# Mutating a minibinder against an actinomycete primase/polymerase domain protein

A tryptophan on a β-strand is the most distinctive residue of this site, surrounded by small hydrophobic side chains and loops rich in alanine and glycine. The target is a DNA primase/polymerase bifunctional N-terminal domain-containing protein from Actinomycetes, and the sequence may be just one domain of it. The binder is a helical minibinder of 75 residues. All structures and effects on binding here are computed estimates that no experiment has tested.

Target sequence: MDWLAAAAAVGPTGLLLVPAGRRWDVLLAPGHLGHRTLAVLSRMPGRARPGPVYADFGDEHVGFLVPVGTAARWVGTGLRGAGAGTWVALPHPDRPGSSGVRWLVPPDGSGALTEPVLFEPALHEAAAELFRTE

Starting binder: MTEEERKAKEAVREILDILTAAEPVVEALGAEEFYDDVEELFRDEDSVEGMLRAARKLRRKLDDLRNRLPPEEAQ

Co-folded model of the target and the binder:
Amino acid sequence: MDWLAAAAAVGPTGLLLVPAGRRWDVLLAPGHLGHRTLAVLSRMPGRARPGPVYADFGDEHVGFLVPVGTAARWVGTGLRGAGAGTWVALPHPDRPGSSGVRWLVPPDGSGALTEPVLFEPALHEAAAELFRTE
Amino acid sequence: MTEEERKAKEAVREILDILTAAEPVVEALGAEEFYDDVEELFRDEDSVEGMLRAARKLRRKLDDLRNRLPPEEAQ
């Protein structure tokens, strides 16, 4: 994978430590919101498909790989952005790790990312759905 | 989350913090070999304790790089 040129694998965790902001940024949602957002994205009509999505330690967050620059421009509440100057831990694409960090939507080799124009309405619908179940 | 998973998360967080702090220093010095050191230090670590020991060595390497910057850039 081209994004691994500066990456380091961390042995017992099965993780790749990679710089964000080079080929993609990450938006991190709280676990319940992130899982629900992914479900909304997955049922959107047409050929719109989520890009790579992962769950982190203990499902505390769900990370969405998004175009470079998205983290810096993100103004929504309840999410964290990781862009240029930040390193993140991703699941190794070919190995399940022991850490519980795992792909929910693995990279498919195309380089396609989750588009903010699709992510934003999905996030808002997911948040509305969670509010209604409270 | 198990206690072992929590400790792994903390170790990974420490390593990520070091790498994030290193990024501008490596760029300023052109010291890309620092990332080779990262891979070497963490190759085949079998335990959280081993990861934490490797992280401390990595922080010392980062501190050594910082000492090579002009004082104005080190701020």

In the starting model, the binder's first helix lays V12, L16 and L19 across target L15, L17, F57, W87 and V88, with K9, T20 and E23 adding polar contacts. Binder Y35, on the second helix, meets target W87, and M51, on the third, rests against the target loop around V10.

Each round mutates the template, meaning the best design so far, and is compared with it. Mutations are always in the binder.

## S47F

Q: How is predicted binding affected by S47F?

A: Very negatively, so the template stays. S47 sits in a binder loop and only grazes target P12. With phenylalanine there, the binder cannot be placed reliably on the target. The ring may be too bulky for this spot.

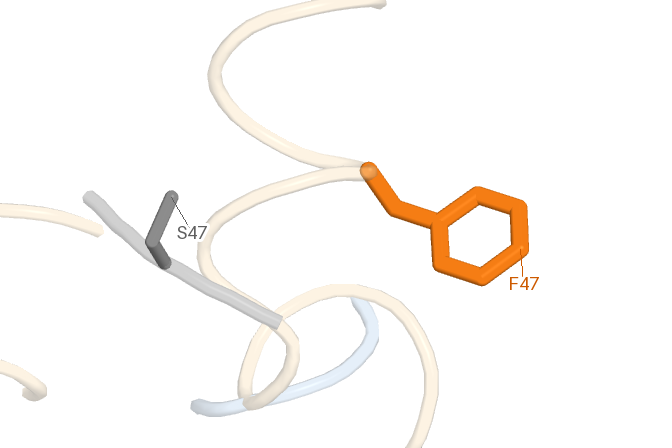
S47F laid onto the earlier design's pose, with the old side chain gray and the new one orange; target residues, blue in the close-ups, are too distant to be drawn here. Only one of the repeated predictions is pictured each time, with dashes for its possible hydrogen bonds; a bond that most other predictions lack is treated as absent in the text.

## L16F and V38A

Q: Could L16F with V38A weaken the interaction with the target?

A: Yes, it likely weakens it greatly, and neither is kept. L16, on the first helix, lies against target W87 and V88, while V38, on the second, just brushes target A8. The variant has no dependable pose. A ring might crowd the strand, or alanine might leave a gap, but the two effects cannot be separated.

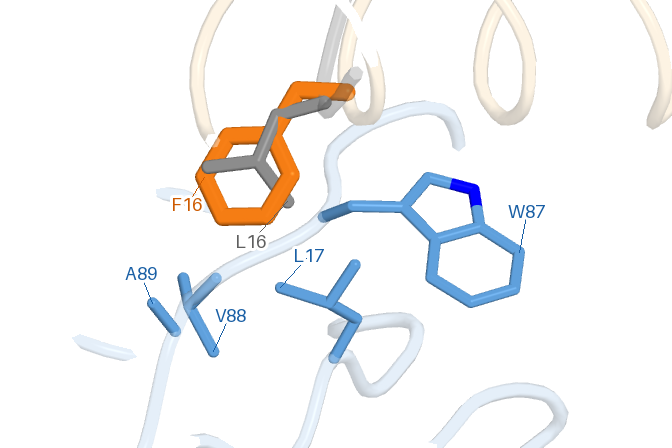
L16F with target L17, W87, V88 and A89.

## E39R and F42L

Q: What are E39R and F42L likely to do to binding?

A: Likely enhance it, and both enter the template. On the second helix, E39 hardly reaches target A8, whereas arginine settles against it. F42 skims target A9 and G11, and leucine adds light contact with V10 and L17. The pair may fit this loop better, even though binder R13 now comes near the like-charged target R80.

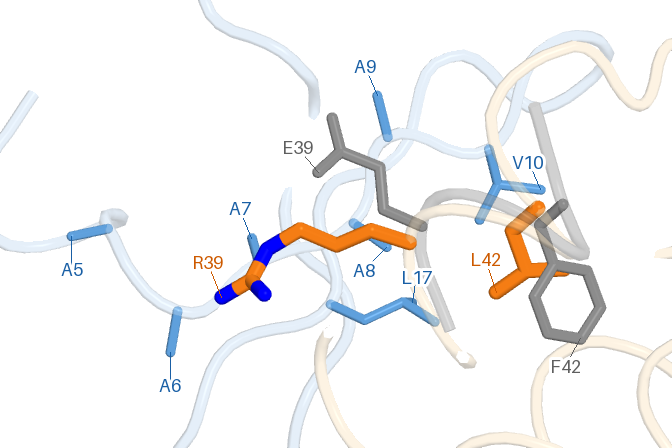
E39R and F42L with target A5 to V10 and L17.

## E45Q

Q: How is predicted binding affected by E45Q?

A: Negatively, and it is dropped. E45, in the loop after the second helix, lightly touches target V10, G11 and P12. Glutamine keeps the shape but loses the charge and the touch on V10. Binder R13 also leaves target R80, which ought to help, so the contacts explain little.

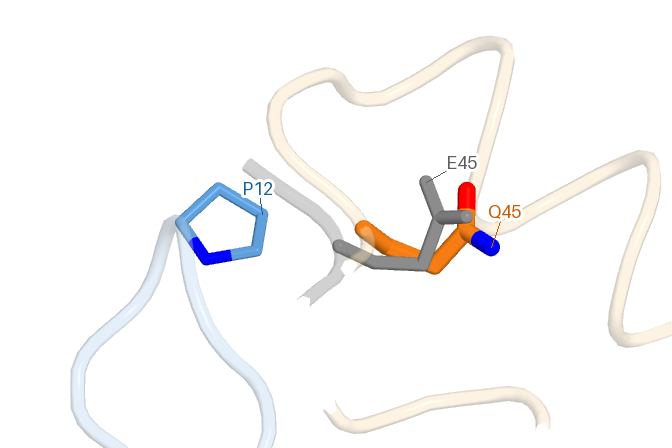
E45Q with target P12.

## E5R

Q: Could E5R weaken the interaction?

A: Yes, it likely weakens it, so E5 stays. Early in the first helix, the glutamate grazes target F57 and S99. Arginine leans on target G100 instead, and binder R39 gains contact with target A7. These gains do not account for the decline, though the charge reversal might.

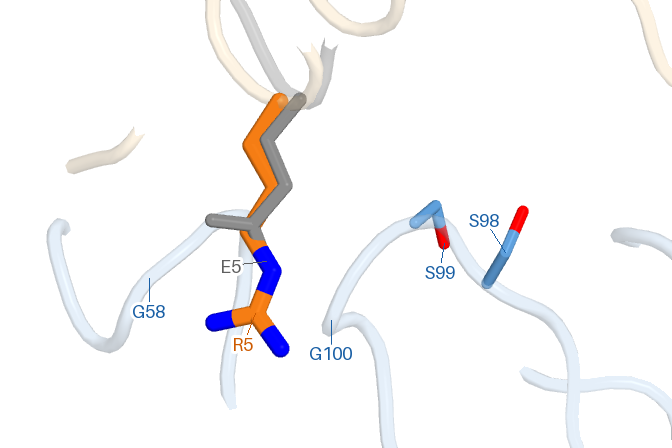
E5R with target G58, S98, S99 and G100.

## V12M and L19Y

Q: What are V12M and L19Y likely to do to binding?

A: Likely diminish it sharply, and both are discarded. On the first helix, V12 nestles against target L15 and F57, and L19 against target L17 and W87. With both enlarged, no trustworthy pose emerges. This hydrophobic face may have little spare room, though either mutation could be responsible.

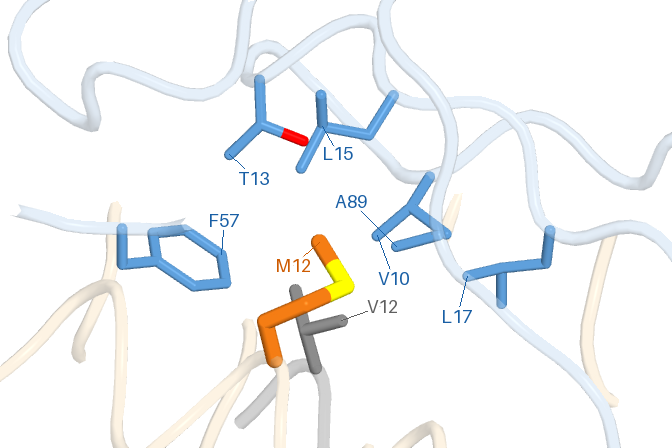
V12M with target V10, T13, L15, L17, F57 and A89.

## E23Q and L42Q

Q: How is predicted binding affected by E23Q with L42Q?

A: Negatively, so the template is unchanged. E23, on the first helix, forms a salt bridge with target R22 and a hydrogen bond to target W87. Neutral glutamine keeps only the hydrogen bond. Q42 presses on target V10 but puts a polar amide in greasy surroundings. Either change could be costly.

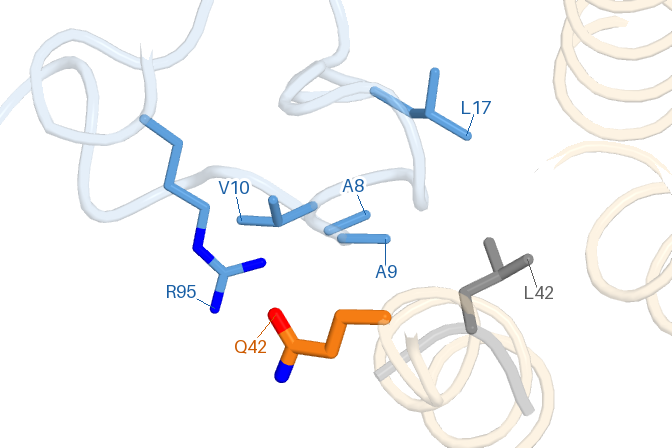
L42Q with target A8, A9, V10, L17 and R95.

## Y35D and M51L

Q: Could Y35D with M51L weaken the interaction?

A: Yes, it likely weakens it severely, and neither is kept. Y35 lies against target W87, and M51 against target V10 and T13. Neither replacement holds a lasting contact with the target. Aspartate lacks the ring's broad surface and leucine lacks methionine's reach, so both plausibly contribute.

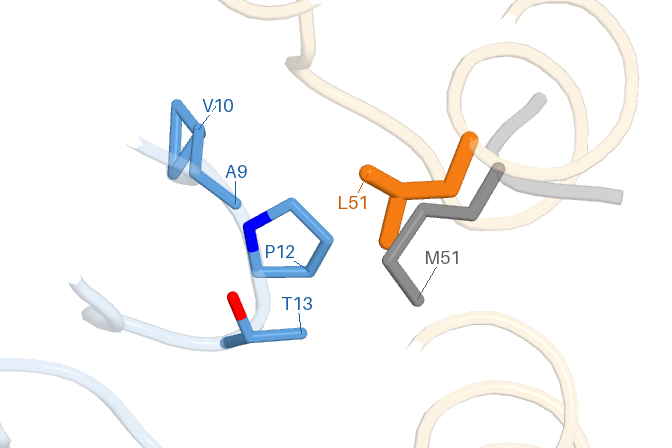
M51L with target A9, V10, P12 and T13.

## L42I

Q: What is L42I likely to do to binding?

A: Likely diminish it, so leucine stays. L42 spreads light contacts over target A9, V10, G11 and L17, while isoleucine rests on target A8. The two are equal in size and both hydrophobic, which suggests that shape matters here. Isoleucine branches closer to the backbone and is also less suited to a helix.

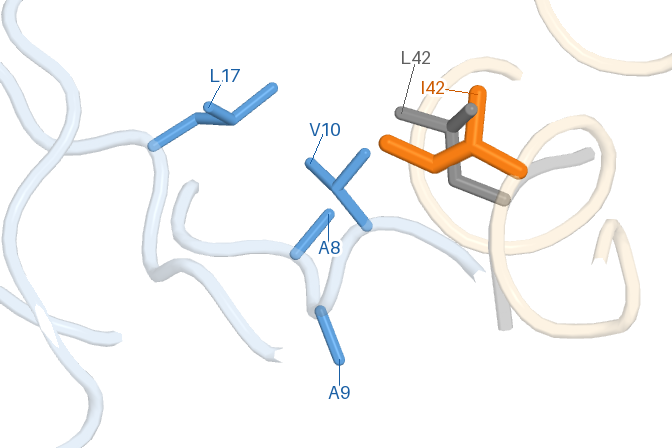
L42I with target A8, A9, V10 and L17.

## E45F

Q: How is predicted binding affected by E45F?

A: Negatively, and it is set aside. In place of glutamate's glancing contacts with the target loop, F45 makes a backbone-to-backbone hydrogen bond with target G11, which needs no ring. Meanwhile binder M1 loses its hold on target F57, and binder R13 moves off target R80. As with glutamine, losing the negative charge may be part of the cost.

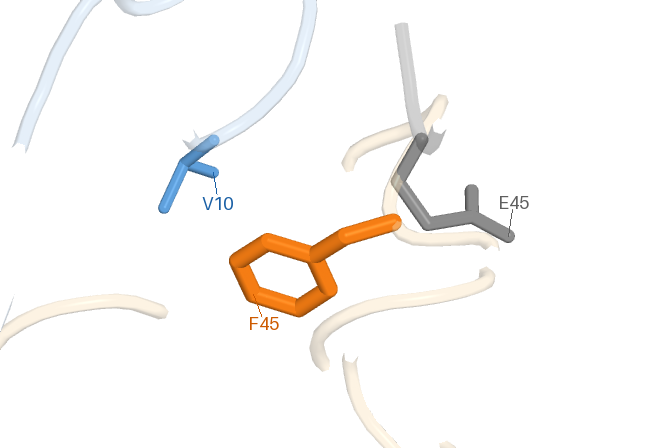
E45F with target V10.

## S47V

Q: Could S47V weaken the interaction?

A: Unlikely; it should stay similar, and the template keeps serine. S47 has no persistent target contact in this template, and valine merely brushes target P12. Binder R39 shifts from target A8 to A7. This loop position seems to tolerate a small side chain far better than it does phenylalanine.

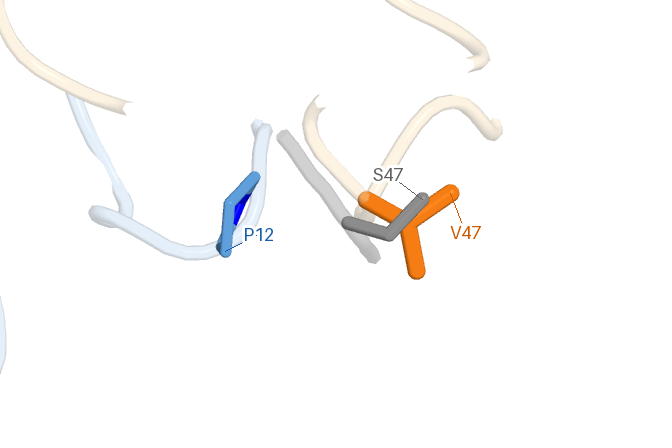
S47V with target P12.

## T20D

Q: What is T20D likely to do to binding?

A: Likely enhance it, and D20 joins the template. T20, on the first helix, hydrogen-bonds to the backbone of target W87. Aspartate keeps that bond and also sits against target T86. A carboxylate is a good acceptor for a backbone NH, which may help it grip this strand.

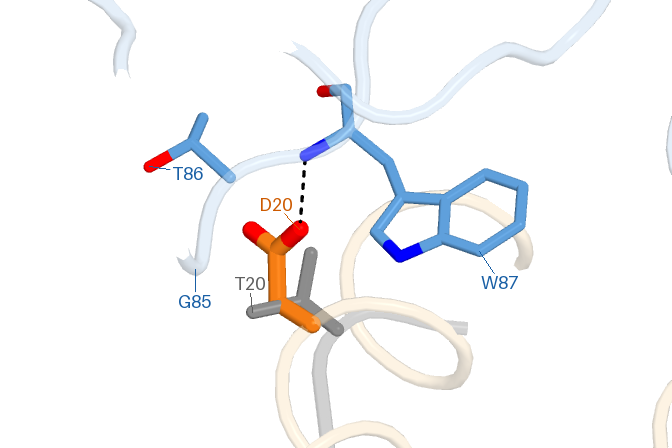
T20D with target G85, T86 and W87.

## K9D and V12L

Q: How is predicted binding affected by K9D with V12L?

A: Very negatively, so both are dropped. K9 lies along target F57 and forms a salt bridge with target E60. Aspartate still meets F57 but loses the bridge and brings a like charge. L12 also keeps F57, while trading target L15 for A89. Binder M51 gains target P12 and L42 loses target V10. The charge reversal is a natural suspect, but it is not tested alone.

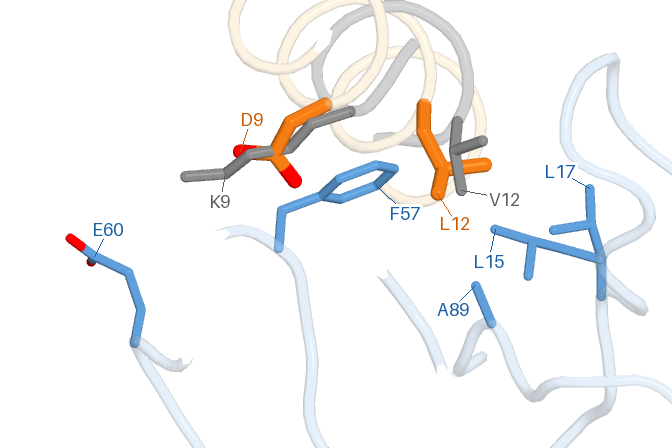
K9D and V12L with target L15, L17, F57, E60 and A89.

## L42F

Q: Could L42F weaken the interaction?

A: Yes, it likely weakens it a great deal, and leucine remains. In the current template L42 sits firmly on target V10, whereas the restored phenylalanine only skims target A9. Binder M51 gains target P12, but E45 loses the backbone hydrogen bond it now makes with target G11. The ring seems to keep this loop from seating, which suggests F42L contributed to the earlier gain.

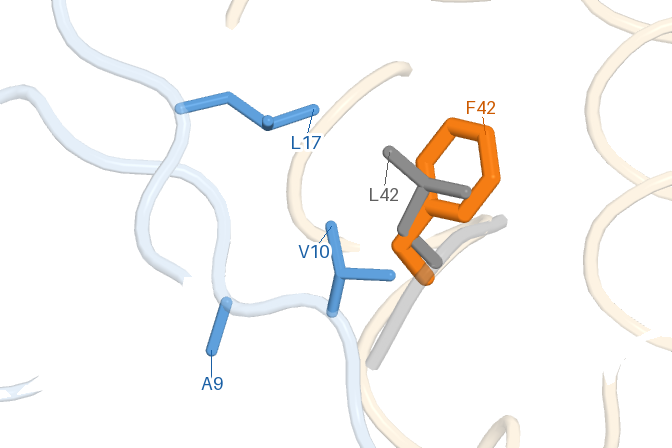
L42F with target A9, V10 and L17.

## Y35F

Q: What is Y35F likely to do to binding?

A: Likely nothing, so the template stays as it is. Phenylalanine rests against target W87 just as tyrosine does, and binder R39 picks up a hydrogen bond to the backbone of target A6. The hydroxyl appears dispensable as long as the ring remains.

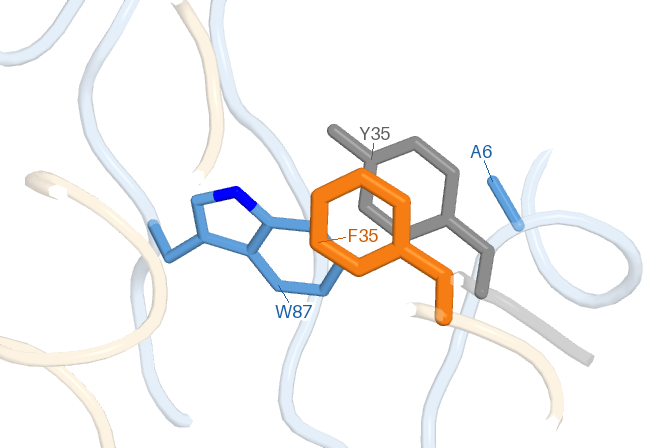
Y35F with target A6 and W87.

## L19I and E45L

Q: How is predicted binding affected by L19I with E45L?

A: Very negatively, and neither is carried forward. I19 keeps target W87 but lets go of L17, and L45 loses the backbone bond to target G11. Binder D20 loses target T86 and W87, and E23 loses its salt bridge to target R22. New contacts from V38 to target W87 and from L42 to target L17 evidently do not compensate. Such scattered changes suggest that the binder shifts.

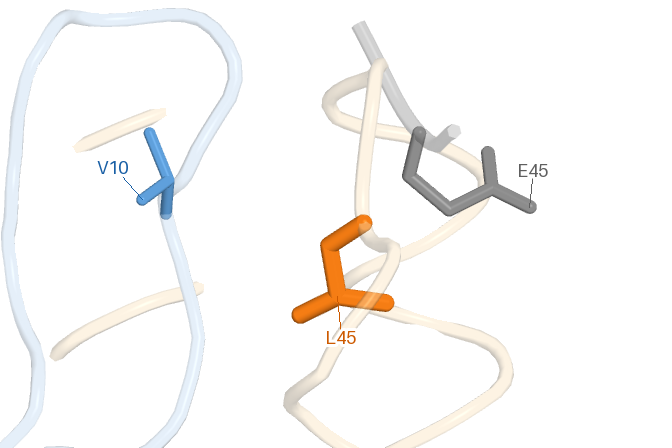
E45L with target V10.

## R39F and E45G

Q: Could R39F with E45G weaken the interaction?

A: Yes, it likely weakens it greatly, so both are discarded. In this template R39 hydrogen-bonds to the backbone of target A5. Phenylalanine cannot, and leans on target A7 instead. G45 loses the bond to target G11, perhaps through added flexibility. Binder D20 also slips off target T86, and L42 off target V10. The cost cannot be assigned to one mutation.

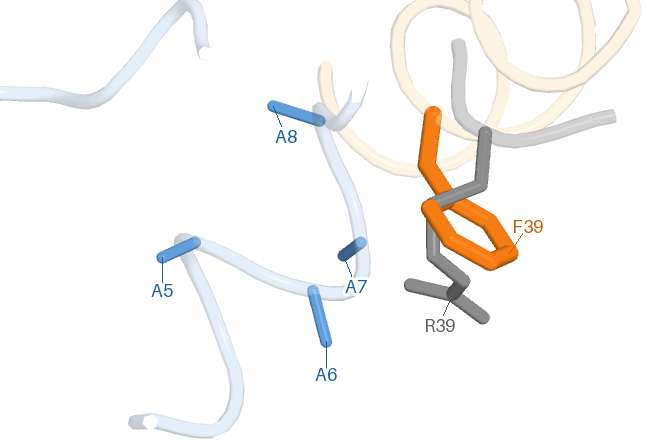
R39F with target A5 to A8.

## A8Q and R39K

Q: What are A8Q and R39K likely to do to binding?

A: Likely nothing, and the template is retained. Binder A8, on the first helix, scarcely touches target F57, while glutamine reaches it fully. K39 stays positive but swaps the backbone bond to target A5 for contact with target A8. Both may be harmless, or a gain may offset a loss.

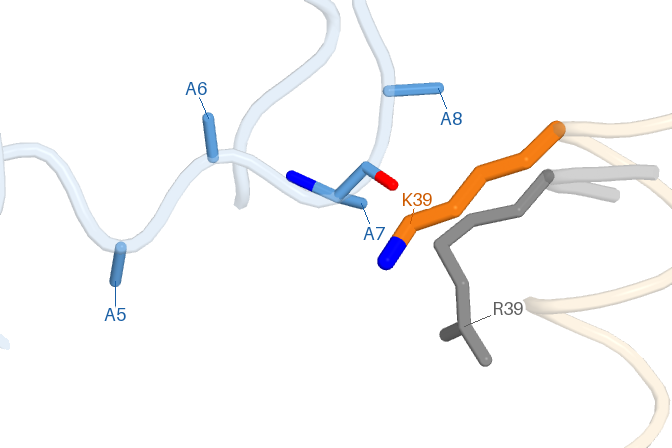
R39K with target A5 to A8.

## L29A and Y35F

Q: How is predicted binding affected by L29A with Y35F?

A: Positively, and both enter the template. Position 29, on the first helix, has no regular target contact as leucine or alanine. F35 keeps the ring against target W87, and binder R39 again bonds to the backbone of target A6. Y35F alone makes no real difference, so the gain points to L29A or the combination. The contacts do not explain it, though alanine may alter how the binder's own helices fit together.

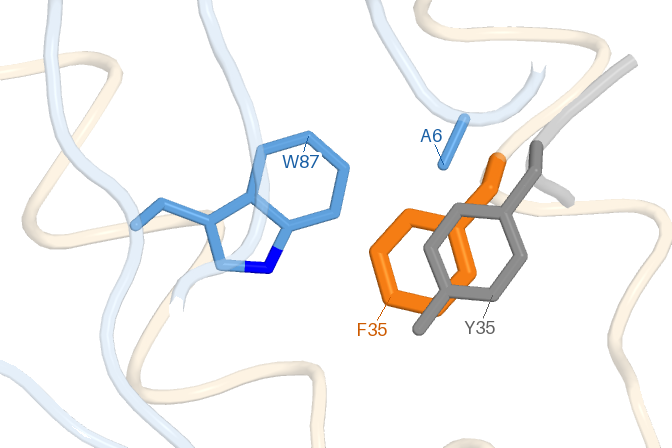
Y35F with target A6 and W87.

## The resulting design

The best design overall carries T20D, L29A, Y35F, E39R and F42L. Its modeled interface is confident, and it is predicted to bind far better than the starting binder.

Final binder: MTEEERKAKEAVREILDILDAAEPVVEAAGAEEFFDDVRELLRDEDSVEGMLRAARKLRRKLDDLRNRLPPEEAQ

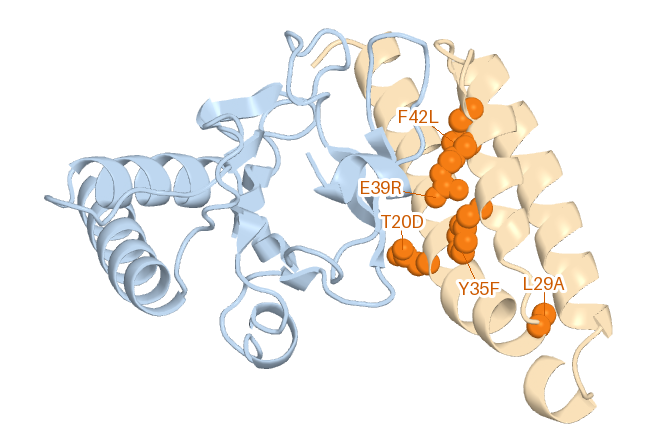
The whole final complex, with the target pale blue, the binder pale orange and the side chains that differ from the start shown as orange spheres.

## What this target wants from a binder

The predictions favor a compact aliphatic face on the first helix, with V12, I15, L16 and L19 covering target L15, L17, F57, W87 and V88. Replacements at 12, 16 and 19 fare badly, though always alongside another mutation. Around target W87, the models favor an aromatic ring at binder position 35, with or without a hydroxyl, and aspartate at 20 to bond with the strand's backbone.

At the edges, they favor keeping binder K9 opposite target E60, binder E23 near target W87 and R22, and binder E5, which bonds to the backbone of target G58 in the final model.

Along the target loop from A5 to G11, they favor a long, positive side chain at binder position 39, leucine at 42 and glutamate at 45, with M51 reaching target V10. The backbones of binder residues 42, 43 and 45 hydrogen-bond to target G11. Away from the interface, alanine at 29 is favored in the company of F35.

The predictions argue against phenylalanine at 42 or 47, isoleucine at 42, arginine at 5 and any of the tested replacements for E45. A new contact is not enough on its own, since several variants gain one and are still expected to bind less well.